User: How does this minibinder sit on its target, sigma-70 region 2 from Oscillospiraceae?

Target: MDEQQLQDAFSAGDEAALSAAIDRYGQSLLRYCHHILCDYHEAQDAVQDTFFKAWRYRERLKAAPLQPWLYRLAYTACIDQIRRRKRQLFAPPPPPSSDPDYIGEDLRRALLTLKPAERALVFGRVMEEQPFEVLAQRHGVSAATARQRYQRAKKKLARALAPSHPSCAKEDCL

Starting design: MEEIKKVFGMNREEAIAFLKEQMKEVKVALSKALDSDSKDAEKEIKELLDKHSLLLLLLLAVMAGEKPKYEDYKEWFQ

Structure prediction before any mutation:
Amino acid sequence: MDEQQLQDAFSAGDEAALSAAIDRYGQSLLRYCHHILCDYHEAQDAVQDTFFKAWRYRERLKAAPLQPWLYRLAYTACIDQIRRRKRQLFAPPPPPSSDPDYIGEDLRRALLTLKPAERALVFGRVMEEQPFEVLAQRHGVSAATARQRYQRAKKKLARALAPSHPSCAKEDCL
Amino acid sequence: MEEIKKVFGMNREEAIAFLKEQMKEVKVALSKALDSDSKDAEKEIKELLDKHSLLLLLLLAVMAGEKPKYEDYKEWFQ
Repeated sequence: MDEQQLQDAFSAGDEAALSAAIDRYGQSLLRYCHHILCDYHEAQDAVQDTFFKAWRYRERLKAAPLQPWLYRLAYTACIDQIRRRKRQLFAPPPPPSSDPDYIGEDLRRALLTLKPAERALVFGRVMEEQPFEVLAQRHGVSAATARQRYQRAKKKLARALAPSHPSCAKEDCL
Repeated sequence: MEEIKKVFGMNREEAIAFLKEQMKEVKVALSKALDSDSKDAEKEIKELLDKHSLLLLLLLAVMAGEKPKYEDYKEWFQ
């Protein structure tokens, strides 16, 4: 089923199209949300919220392609989850692994040096493969600004991952 | 990606060591790719982020005492 056929069936309320959309986009949306939220459980919640809202408001899809619309809803769900996290005031993030060789914490900590909007911009460009015009609308800026912020966010992330910073997790957490 | 399939035949201790080593390699490669201005680097960054996500999911499952089954992760290899 091509994307237009899936989009038409989805907006028409065909429940099989919901299942097909979850099968087609669920894992990529999970990766996207996980890279923004840096928490697997919260990322699962955001993906569930995304499909719930997409299905509930499916008649609004008429003006937009399904995939970009799903990613826009996912971005919003991630931002809402971050705001919910802040209202819980220092609900502690899961502690870093006590295993010093747990490399997943290095990427997570590097990502957390970026603002949520910066993470979303990088992953929207790289994982979602969206043009800067689409990302600009999502982020409320010009395409030129989105491009500039993307390049800056990439370099910031590269430096945070660089091998010359061996104990980022220890310094930041202790 | 295809090298990660080896994990499905490993015991818990082997799987943890293998996954941690693979994640170290991904971190180094990702730092280099993010610092590159090359247009081809964006494709490499995407592949490395996908690889990292899979490695993390597998590592979390194995550390929790689960035995990952290839069938449950099949999409990641296609």

Expert: Structures and binding effects here are all computed predictions, not measurements. Binder helix 2 lays L30 and L34 against a hydrophobic patch formed by target L107, L157, A158 and L161. Helix 3 runs past target V126 toward Y102, with binder E42 and D50 forming salt bridges to target R125 and R31.

User: What is the expected effect of S31A on binding?

Expert: Essentially none is expected, so the start remains the running best. Alanine loses a hydrogen bond to target A158's backbone but still rests against target L161, suggesting that bond is dispensable.

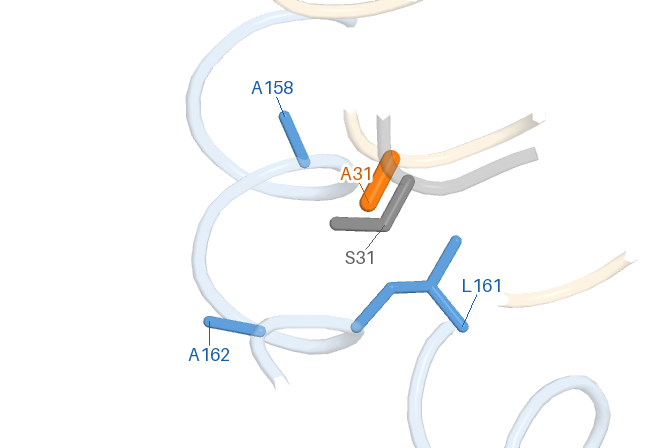
S31A beside target A158, L161 and A162, with the old side chain gray, the new one orange and target residues blue. Here and below, any dashes link polar atoms that lie close in one sampled model; the text counts only contacts that most of the models share.

User: How would you categorise I45F?

Expert: As strongly affinity-reducing in the prediction. Isoleucine on helix 3 sits against target V126, whereas the variant cannot be placed reliably. The aromatic ring is probably too bulky here.

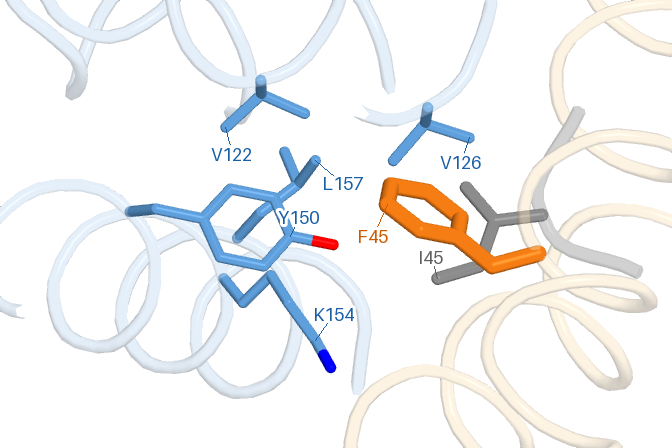
I45F with target V122, V126, Y150, K154 and L157.

User: How does S36N change affinity?

Expert: It is predicted to leave it about unchanged, and is not kept. This loop residue bonds to target K154 through its own backbone, which asparagine also does. An added salt bridge from binder D37 to that lysine brings no evident benefit.

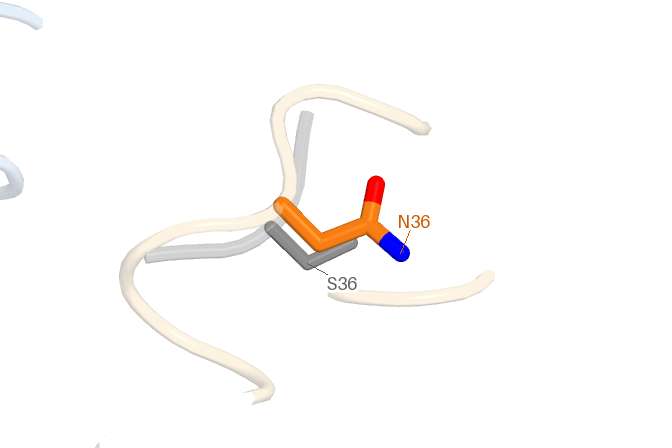
S36N, with no target residue near enough to draw.

User: Would M23Y strengthen the binder's grip?

Expert: Yes, the modelled grip strengthens, making this the running best. Methionine on helix 2 touches target I103. Tyrosine also reaches target G104 and hydrogen-bonds to its backbone. That may help, though the binder shifts and other contacts change too.

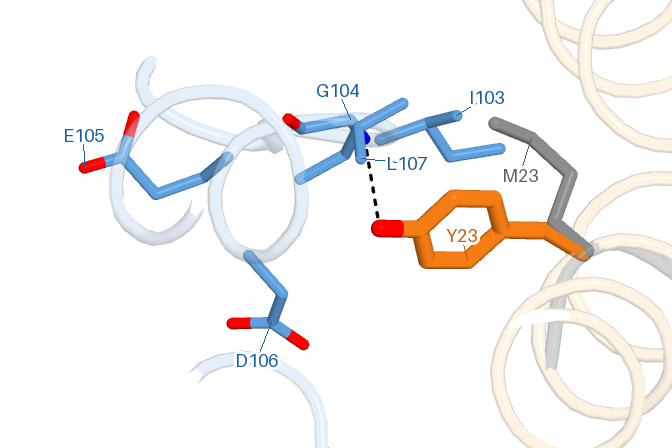
M23Y near target I103, G104 and D106, with the old binder laid onto the new pose.

User: What affinity change is expected for I45A with L56S?

Expert: An increase is expected, and both join Y23 in the running best. On helix 3, alanine only grazes target V126, where isoleucine packs. Leucine 56, now against target Y32, H35 and I36, gives way to a serine skimming the target's D101–G104 loop. The binder shifts, moving its Y23 from target I103 and G104 to D106. Smaller side chains may let it settle better, but neither mutation can be credited alone.

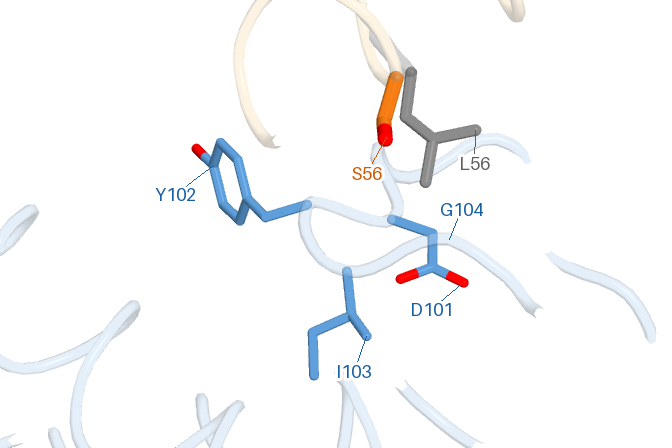
L56S beside target D101 to G104, with the old binder laid onto the new pose.

User: What should D35E do to binding?

Expert: It is expected to diminish binding greatly. Aspartate at the end of helix 2 bonds through its backbone to target K155, whereas glutamate leans on target A158. The pose shifts, and binder D50 loses its salt bridge to target R31. Keeping the charge is apparently not enough.

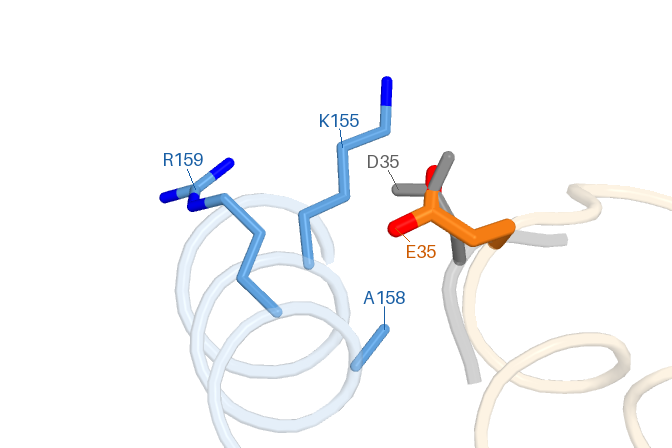
D35E with target K155, A158 and R159.

User: Is L34K with D50N affinity-enhancing, reducing or neutral?

Expert: Sharply reducing, by prediction, with no dependable pose. Lysine puts a charge where leucine nestles against target K154, L157 and A158, while asparagine removes the charge paired with target R31. Either could be responsible.

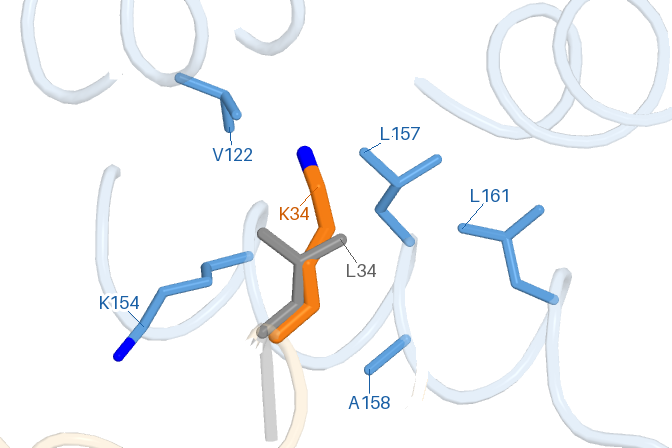
L34K near target K154, L157 and A158, with the variant laid onto the earlier pose.

User: How does E42I change affinity?

Expert: It lowers predicted affinity steeply. Glutamate on helix 3 pairs with target R125 and hydrogen-bonds to target Y150. Isoleucine can do neither, which probably explains why no convincing complex emerges.

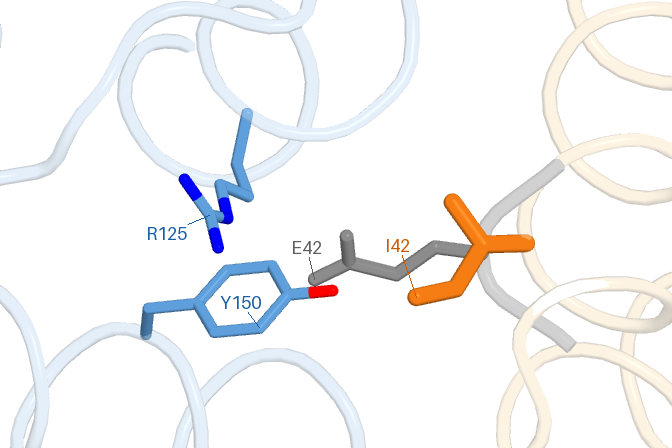
E42I with target R125 and Y150.

User: Would L60A tighten the grip?

Expert: No, the computed grip is much weaker. Leucine on helix 3 lies against target D101, while alanine makes no lasting contact, and binder L57 loses target P100 too. Alanine seems too short to hold this target loop.

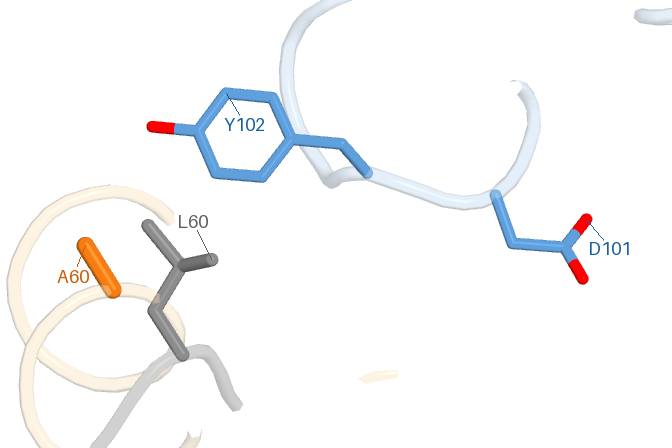
L60A with target D101 and Y102.

User: What is the expected affinity change for S56Q?

Expert: A predicted decrease. Both side chains merely brush the target loop around Y102, but with glutamine the binder shifts, separating its D50 from target R31 and its L57 from target P100. The longer side chain may crowd the loop.

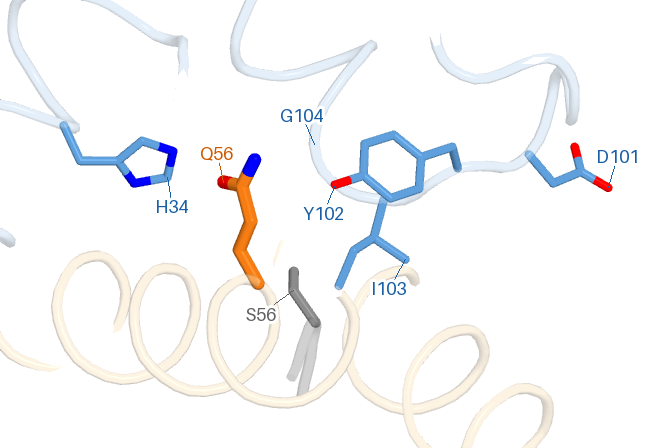
S56Q with target H34 and D101 to G104.

User: What effect is expected from L34Q?

Expert: It is expected to diminish binding severely. Leucine's fit against target K154, L157 and A158 gives way to an uncertain pose. With binder D50 untouched this time, the result suggests position 34 needs a hydrophobic side chain.

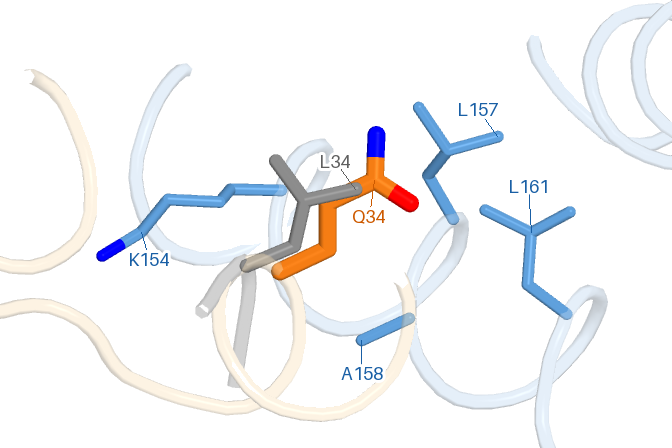
L34Q near target K154, L157, A158 and L161, with the variant laid onto the earlier pose.

User: Which category does D35N fall into?

Expert: Strongly affinity-reducing, as modelled. Like glutamate, asparagine trades the backbone bond to target K155 for contact with target A158, and binder L57 leaves target P100. Aspartate's length and charge both appear to matter.

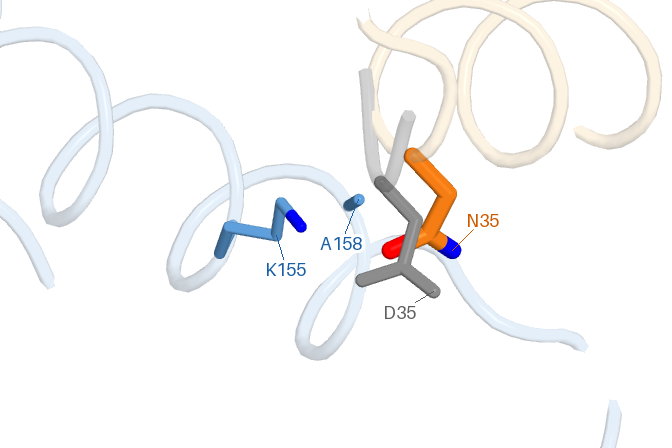
D35N with target K155 and A158.

User: How does L60N alter affinity?

Expert: It raises predicted affinity greatly and joins the running best. Asparagine keeps leucine's contact with target D101 and adds a hydrogen bond to target D99's backbone, while binder S53 gains one to target R31. Unlike alanine, the amide seems able both to reach the loop and to pair with its exposed backbone.

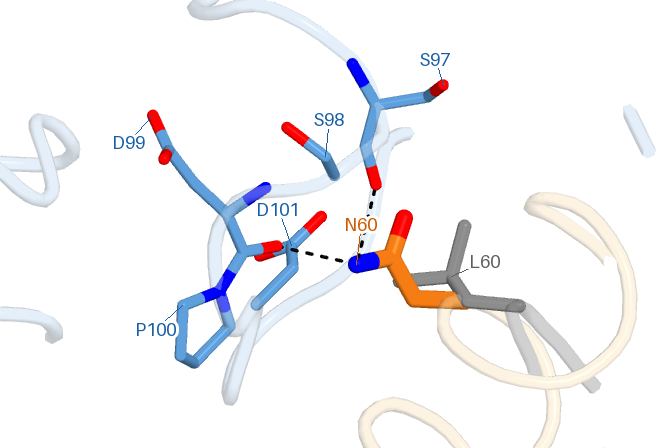
L60N beside target S97 to D101.

User: Would Y23M strengthen the hold?

Expert: Yes, the predicted hold is stronger, so methionine returns to the running best. Tyrosine by now only skirts target I103 to L107, and methionine has no consistent contact, so the contacts don't explain the gain. Tyrosine's earlier advantage may depend on the earlier pose.

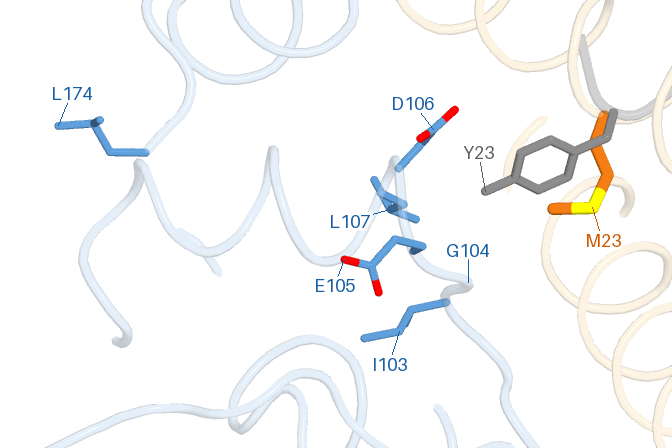
Y23M with target I103 to L107 and L174.

User: What affinity change is expected for H52W?

Expert: A large computed decrease. Histidine on helix 3 fits against target I103 and L107, while tryptophan meets target H35, L107 and L111. Binder L34 and L49 lose backbone hydrogen bonds to target K154 and R31, suggesting the larger ring disturbs the wider interface.

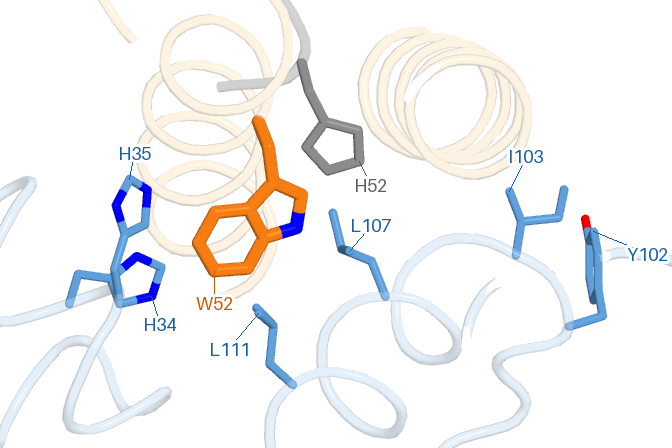
H52W with target H35, I103, L107 and L111.

User: What is S53A expected to do?

Expert: It is expected to have little effect, and is not carried forward. Serine on helix 3 hydrogen-bonds to target R31 and the backbone of target Y102. Alanine rests against that tyrosine instead, and binder L49 gains contact with target M127, perhaps compensating.

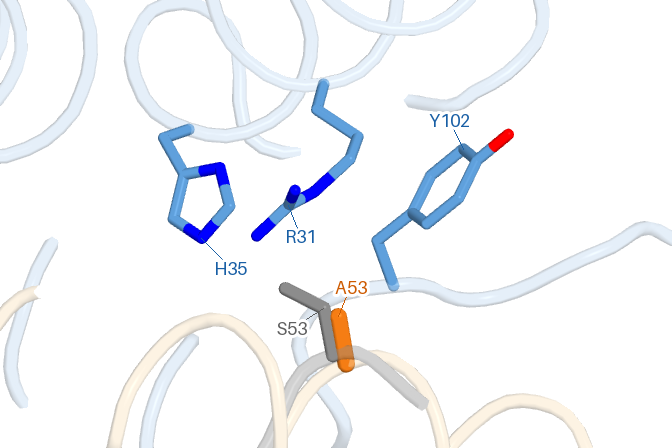
S53A with target R31, H35 and Y102.

User: Which design comes out best overall?

Expert: The one carrying I45A, L56S and L60N, with a confidently modelled interface and far better predicted binding than the start: MEEIKKVFGMNREEAIAFLKEQMKEVKVALSKALDSDSKDAEKEAKELLDKHSLLSLLLNAVMAGEKPKYEDYKEWFQ

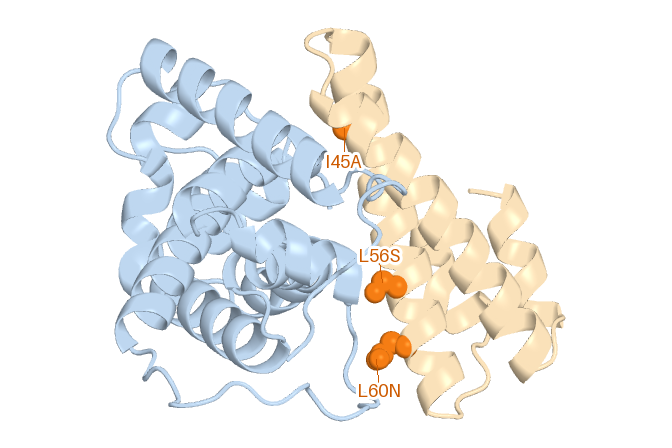
The final complex, with the target pale blue, the binder pale orange and the side chains changed by I45A, L56S and L60N as orange spheres.

User: What does this target want from a binder?

Expert: The predictions favor a hydrophobic leucine at binder position 34 against target L157 and A158, aspartate at 35 beside target K155, and glutamate at 42 for target R125 and Y150. Along the target's D99–G104 loop, they favor compact polar side chains that bond to backbone: asparagine at 60 and serine at 56, the latter introduced together with alanine at 45. Binder D50 pairs with target R31, though its contribution is never isolated.

They disfavor bulky aromatics at binder positions 45 and 52, glutamine at 56, alanine at 60, polar residues at 34, a hydrophobic replacement at 42, and even conservative swaps at 35. Positions 31, 36 and 53 tolerate the modest changes tried, while the better residue at 23 appears to depend on the rest of the design.